# Substitutions in a minibinder against a bacterial acyl-CoA thioesterase

An exposed β-strand offers backbone hydrogen bonds to a partner, but that partner must also accommodate the side chains around it. At this site on a bacterial acyl-CoA thioesterase, those include alternating charges, a tyrosine and a histidine from a neighbouring helix.

Target sequence: MKGHARHLSAPAPQRPPAREGATRLRVRYCECDPMNVAHHGACVAWLEIARTEMLRECGVSYAQLEAAGVFLVVAKLEARYRRPILYDDMVEVRVRVSGGGRAKLVHAYEVVVVERHGNAVDDGVPAITATTTLACVDAQGRVHALPEWLAGEV

Starting minibinder, 87 residues: GEYDLSPRFTISRNRRVVVTQTKEDPDGNELTFTLTFRLLASGTLFIERVELTDPAGNERRVFLTYVSISIDENGTYEVELTFEEAN

Computed backbone of the complex, before any changes:
């Protein structure tokens, strides 16, 4: 088996799951509008990358959860765009677990420009703040409990 | 704000939403706000057009400053967007 979690039991982490993480990304040309400002869809992708890599630190990926019949789907996205993010900026996407329940997981995010035009520029104010609410479902879309090690508070 | 660029939508199976609204800025200038967007299958918002123009066609820049998208158990989306004028 190619490590796609083909056994039917829920995967177990090798380390306690991280409850916060950070990922740095260079803003690409294709992620920007004609005024060199990053568009909304790019932000959504950056949030997904950050939460995905945060989980992976414990040794379990969302892909492994899905192979075991555990799906986390975005039921809500909320974002506030405070400052433009520009082509070729370096951003740091900071993510933390901010809530949840037996069958949902809430993340809070800050997207901070940390470099612009080759200069460090972090003044402590995020360019974007956001939350996502993930609902845990089975392959048929029915509510499914999170693995206990992932829920943390349930 | 001074003039409300915060449309709200309840969307069921719609792929494309077109909005045109008359606005008045704080100085009393009449403006046309035009917004076209699609909600993609992923739930991601794609804005095809956003314009704020006076009757002569002069454009004022606007930025998306807030997004809220949620989906209920029936597959109905609630979408709120806020735009603000630059400068």
């Amino acid at each position: 088996m190619k490590g796609h979690a083909r056994h039917l039991s829920a995967p177990a982490p090798q380390r306690p799951p991280a409850r916060e993480g950070a990922t740095r990304l260079r803003v690409r040309y294709c992620e920007c509008d004609p005024m060199n400002v990053a568009h909304h869809g790019a932000c959504v992708a950056w949030l997904e990358i950050a939460r995905t890599e945060m989980l992976r630190e414990c040794g379990v990926s969302y892909a492994q959860l899905e192979a075991a019949g555990v799906f986390l789907v975005v039921a809500k996205l909320e974002a506030r765009y405070r400052r433009p993010i520009l082509y070729d900026d370096m951003v740091e996407v900071r993510v933390r677990v901010s809530g949840g329940g037996r069958a949902k997981l809430v993340h809070a995010y800050e997207v901070v420009v940390v470099e612009r035009h080759g200069n460090a520029v972090d003044d402590g104010v995020p360019a974007i703040t956001a939350t996502t609410t993930l609902a845990c479902v089975d392959a048929q879309g029915r509510v499914h409990a999170l693995p206990e090690w992932l829920a943390g508070e349930v | 704000g001074e003039y409300d660029l915060s449309p709200r939508f309840t969307i069921s199976r719609n792929r494309r939403v077109v909005v045109t609204q008359t606005k008045e800025d704080p100085d009393g200038n009449e403006l046309t706000f035009t917004l076209t967007f699609r909600l993609l299958a992923s739930g991601t918002l794609f804005i095809e057009r956003v314009e704020l123009t006076d009757p002569a066609g002069n454009e004022r820049r606007v930025f998306l400053t807030y997004v809220s998208i949620s989906i209920d158990e029936n597959g109905t989306y609630e979408v709120e967007l806020t735009f603000e004028e630059a400068n």

Strand 5 of the binder pairs with the target strand from A75 to Y81, and strand 4 lies beside the helix carrying target H40. All structures and binding effects described here are computed predictions, not laboratory measurements. Each variant is compared with its parent, the best design at that point.

## Y66K

Relative to the parent, Y66K is predicted to bind about the same and is not retained. Binder Y66, on strand 5, hydrogen-bonds to target E78 and rests against E78 and R80. Lysine keeps the R80 contact despite their like charges. New contacts with target H40, G41 and A79 elsewhere may offset the loss at E78.

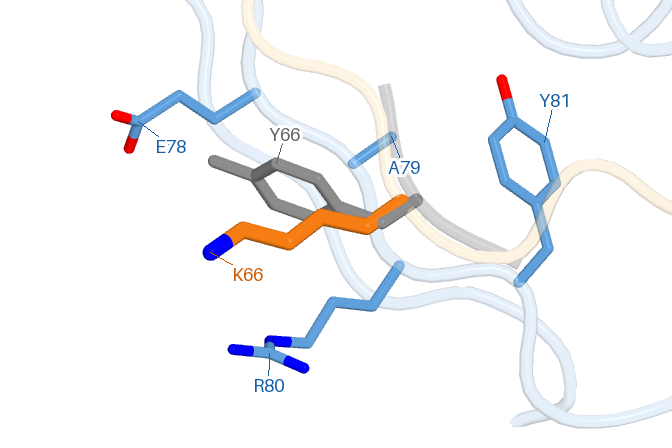
Y66K beside target E78 and R80, with the old side chain gray, the new one orange and target residues blue. Dashes in these pictures mark polar contacts in a single prediction; the text follows the consensus of the predictions, so the two can differ.

## Y66V

The predicted grip of the Y66V variant loosens sharply, and the parent stands. The variant cannot be placed reliably on the target, so its contacts are unknown. Valine may be too short to replace tyrosine across target E78 and R80.

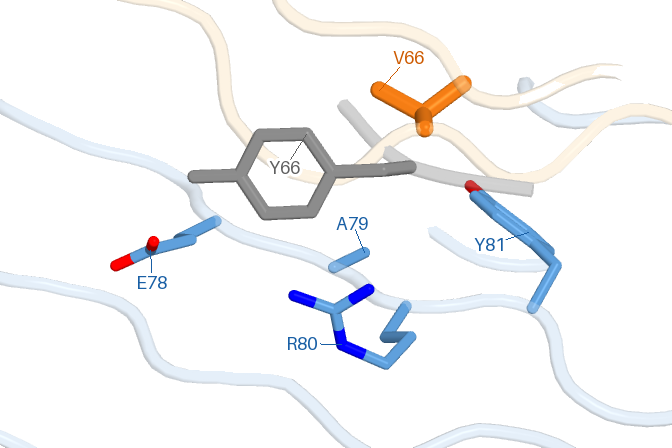
Y66V laid onto the parent's pose, beside target E78 and R80.

## I69K and I71V

The binder bearing I69K and I71V is expected to engage the target about as tightly as the parent, and neither is kept. These strand 5 positions preserve their backbone hydrogen bonds to target L77 and A75, which may explain the tolerance. Valine loses the packing against A75, while contacts with target H40 and A79 appear elsewhere.

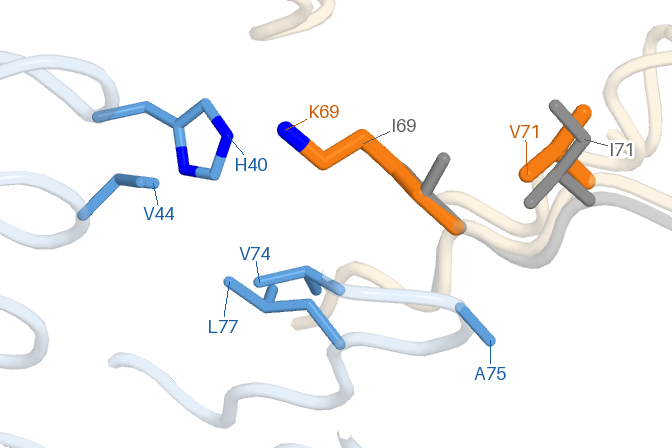
I69K and I71V near target A75 and L77.

## V67I and S68R

Tighter binding is computed for V67I with S68R, and this variant becomes the parent. Binder I67 keeps valine's contacts with target H40 and Y81 and its backbone bond to A79, and now also packs against A79. Binder R68 reaches target E78, which serine only grazes. On strand 4, F46 gains contact with target G41, and I47 with H40. Fuller packing may explain the gain, but neither substitution can be credited alone.

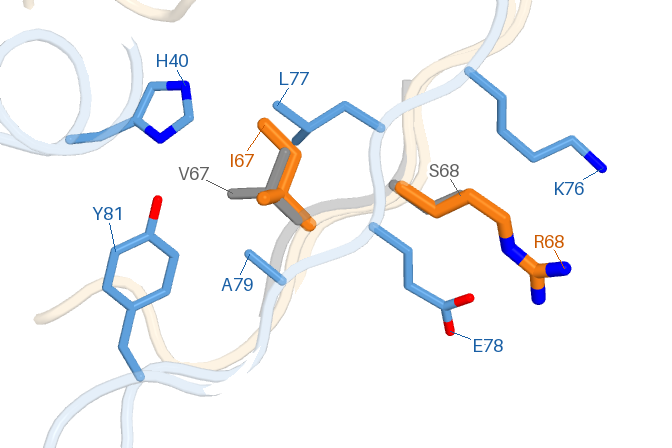
V67I and S68R with target H40, E78, A79 and Y81.

## S70E

Relative to the parent, S70E is predicted to bind better and is carried forward. Both serine and glutamate lie against target K76 from strand 5. A negative charge near that lysine plausibly helps, although no salt bridge is modelled.

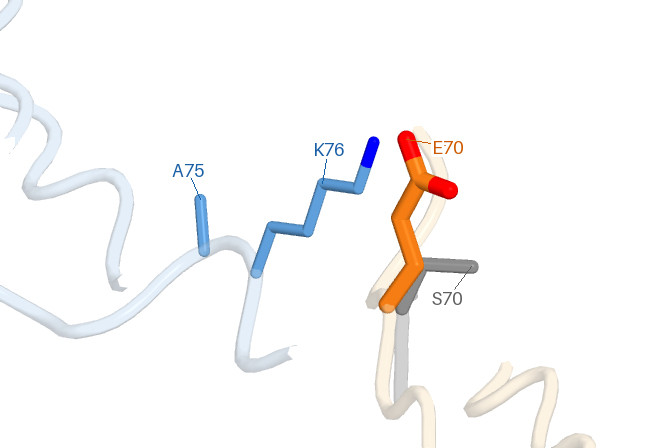
S70E beside target A75 and K76.

## Y66D

The modelled grip of the Y66D variant loosens greatly, so tyrosine stays. Aspartate forms a salt bridge with target R80, and binder R68 forms another with target E78. These apparently cannot replace the ring's packing across both residues and its hydrogen bond to E78.

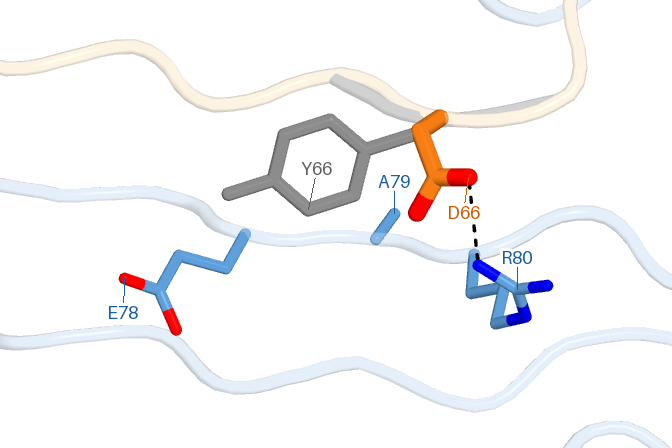
Y66D with target E78, A79 and R80.

## Y66I

The binder bearing Y66I is predicted to engage the target far less tightly than the parent and is dropped. Isoleucine touches target R80 but loses E78. Binder R68 also sits near the like charge of R80, and binder F46 leaves target G41. As with valine, a β-branched side chain seems to lack the necessary reach.

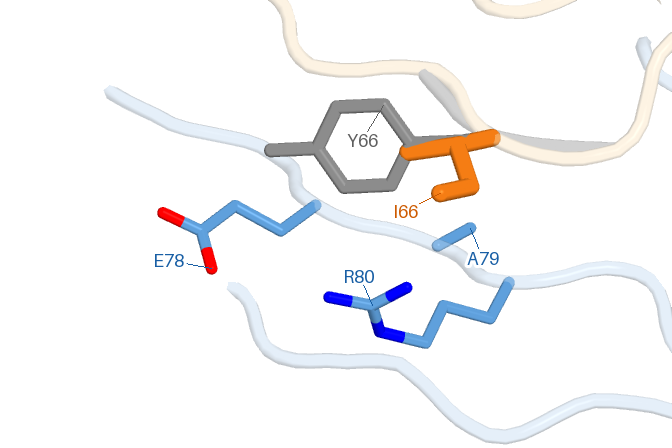
Y66I with target E78, A79 and R80.

## L45V and E70Q

Much weaker binding is computed for L45V with E70Q, and both are discarded. Position 45, on strand 4, has no persistent target contact in either design, while Q70 still meets target K76 but without a complementary charge. Contacts with target G41, L77 and E78 are lost elsewhere, though binder T44 gains target V44. Either lost charge or altered strand 4 packing could contribute.

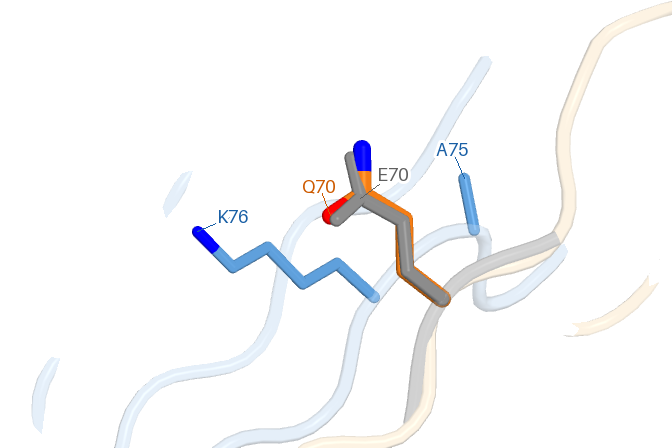
E70Q beside target A75 and K76.

## R68W

Relative to the parent, R68W is expected to bind about the same, and arginine stays. Tryptophan lies across target K76 and E78 as arginine does, suggesting that positive charge is dispensable here.

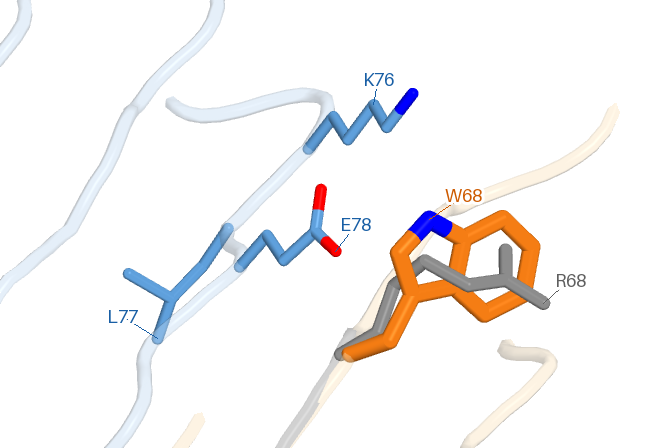
R68W with target K76, L77 and E78.

## R68K

The predicted grip of the R68K variant is essentially unchanged, and the parent stands. Lysine preserves the packing against target K76 and E78, and its proximity to the positive K76 carries no evident net cost.

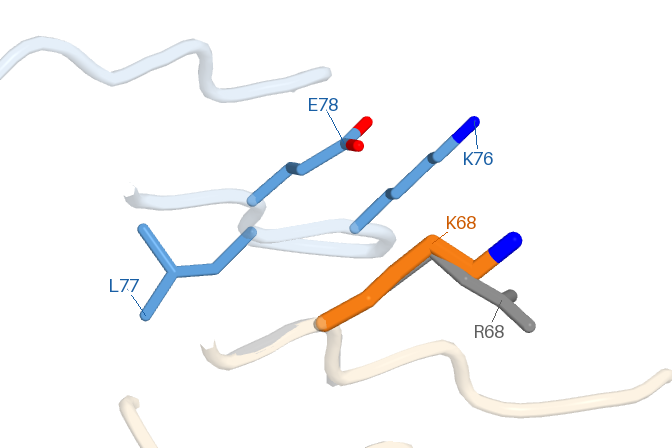
R68K with target K76, L77 and E78.

## R68Y

The binder bearing R68Y is modelled to engage the target far less tightly than the parent and is rejected. Tyrosine still covers target K76 and E78, so local contacts do not explain the difference from tryptophan. The losses lie elsewhere: binder F46 leaves target G41, binder L64 leaves target Y81, and binder R61 loses a salt bridge to target D33.

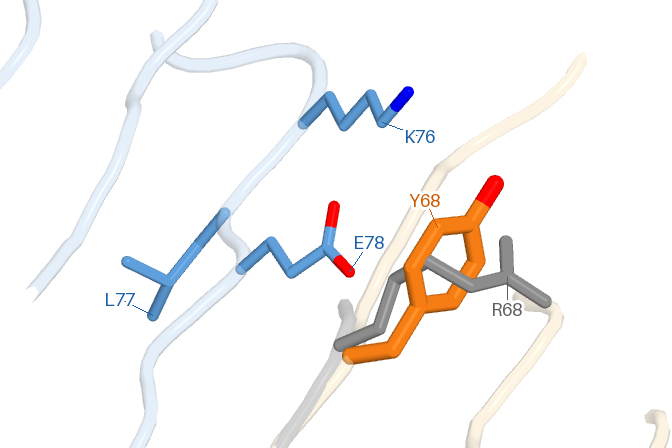
R68Y with target K76, L77 and E78.

## L64Y and R68Q

Weaker binding is computed for L64Y with R68Q, and neither is kept. On strand 5, Y64 retains leucine's contacts with target H40 and Y81, and Q68 retains those with target K76 and E78. Binder F46 again separates from target G41, but the cost cannot be assigned to either substitution.

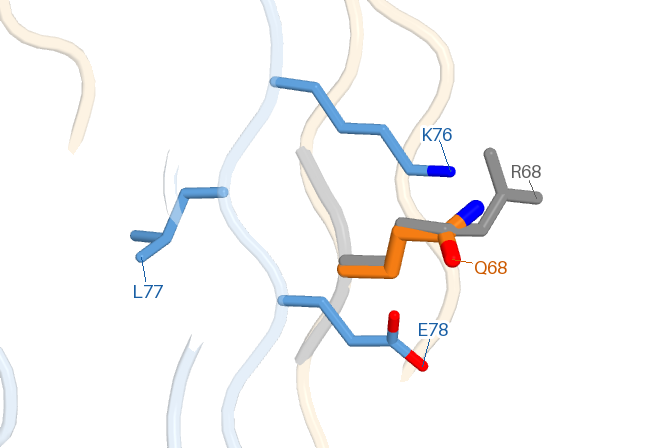
R68Q with target K76, L77 and E78.

## T65M

Relative to the parent, T65M is predicted to bind about the same and is not adopted. Both residues bond from strand 5 to target Y81 through the backbone, so the side chain may matter little. Binder T44 gains contact with target V44, while binder R61 loses its salt bridge to target D33.

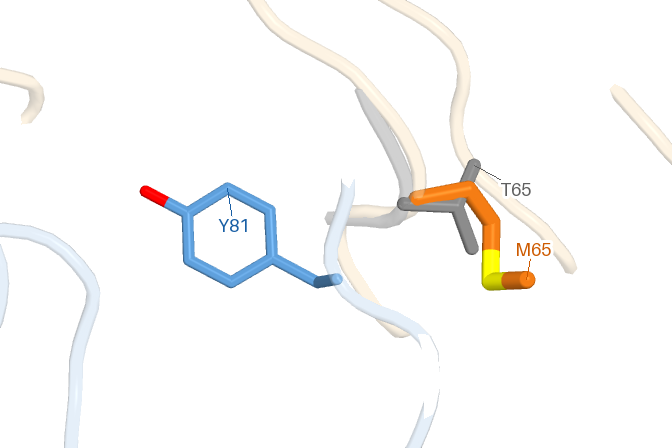
T65M beside target Y81.

## I47M

The computed grip of the I47M variant tightens, making it the new parent. Isoleucine on strand 4 packs against target H40, whereas methionine engages it through a backbone hydrogen bond. The unbranched side chain may let the main chain settle more favorably against the histidine.

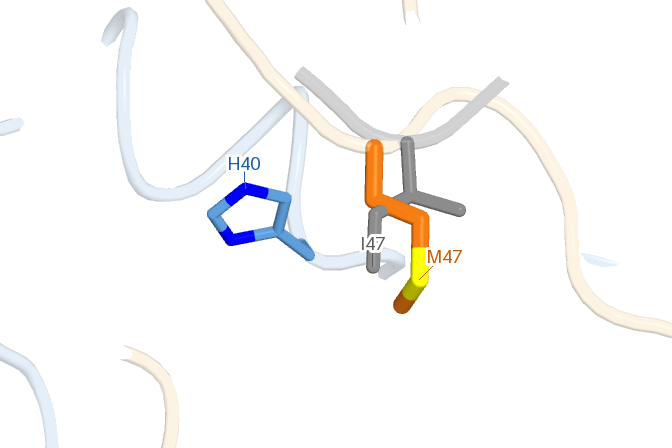
I47M beside target H40.

## I67K

The binder bearing I67K is expected to engage the target far less tightly than the parent, so isoleucine stays. Lysine keeps the backbone bond to target A79 and gains packing and a hydrogen bond with Y81, but no longer packs against H40 or A79. Binder M47 also trades its hydrogen bond to H40 for simple contact. A charged group probably suits this space less well than a branched hydrocarbon.

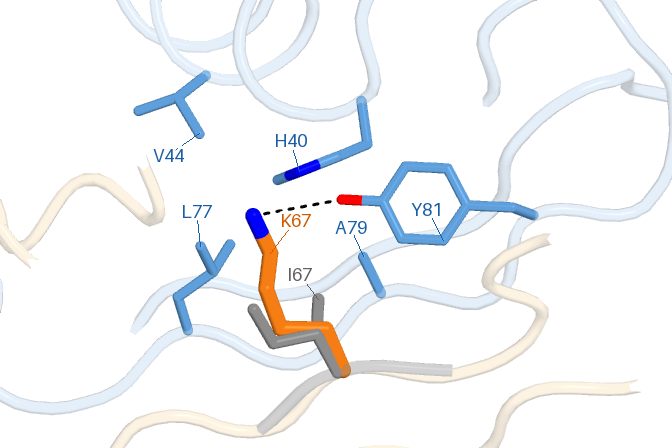
I67K among target H40, A79 and Y81.

## I69M

Essentially unaltered binding is computed for I69M, which is not retained. Methionine reproduces isoleucine's backbone bond and packing with target L77. Binder I67 loses its packing against target A79 without evident penalty.

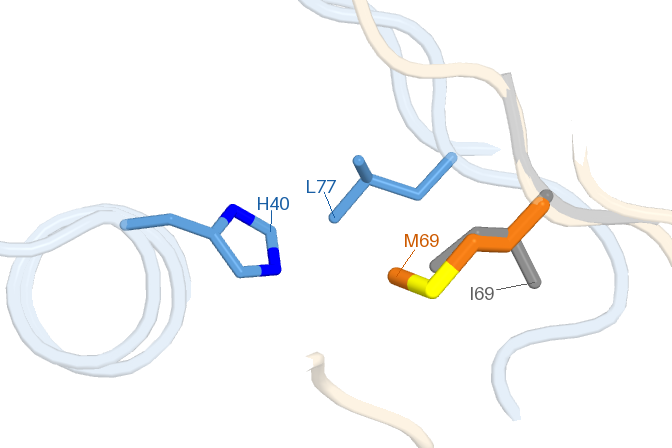
I69M near target H40 and L77.

## S42R

Relative to the parent, S42R is predicted to bind about the same and is not kept. This loop serine only brushes target V73. Arginine forms a salt bridge with target E66, lies against target F71 and V73, and makes a backbone bond to target V74. Target H40 meanwhile gains packing from binder M47 and loses it from I67. The contacts do not explain why the additions bring no gain.

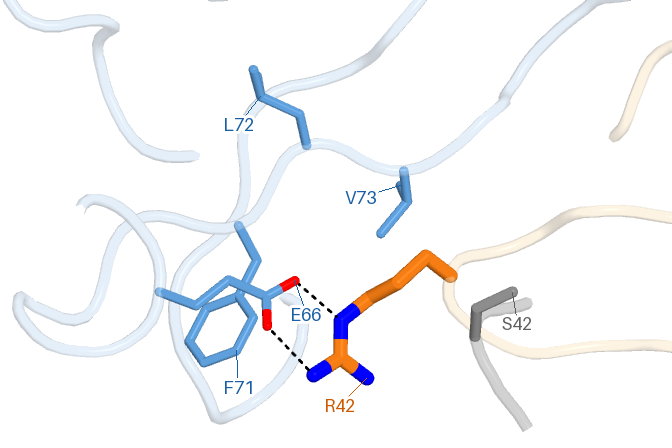
S42R near target E66, F71 and V73.

## The design combining I47M, V67I, S68R and S70E

The best design overall carries these four substitutions. It is predicted to bind far better than the starting design, and its interface is modelled with confidence.

Final sequence: GEYDLSPRFTISRNRRVVVTQTKEDPDGNELTFTLTFRLLASGTLFMERVELTDPAGNERRVFLTYIRIEIDENGTYEVELTFEEAN

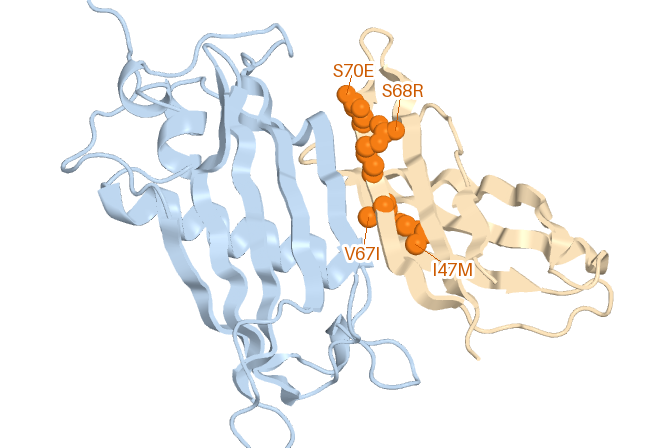
The final complex, with the target pale blue, the binder pale orange and side chains that differ from the start as orange spheres.

## What this target wants from a binder

The predictions favor a paired strand in which binder positions 65, 67, 69 and 71 make backbone hydrogen bonds to target Y81, A79, L77 and A75. Positions 65, 69 and 71 tolerate the replacements tried, whereas 67 favors a branched hydrophobic residue facing target H40. Binder L64 and M47 also surround that histidine, with methionine preferred to isoleucine at 47, and F46 covers target G41 and V44.

Across the target's charged K76, E78 and R80, the predictions favor side chains with reach: tyrosine at binder position 66 (lysine is tolerated in the starting design), arginine, lysine or tryptophan at 68, and glutamate at 70. They disfavor valine, isoleucine or aspartate at 66, lysine at 67, tyrosine at 68, and the pairs L45V with E70Q and L64Y with R68Q. They also argue against giving up established packing to gain a salt bridge or hydrogen bond.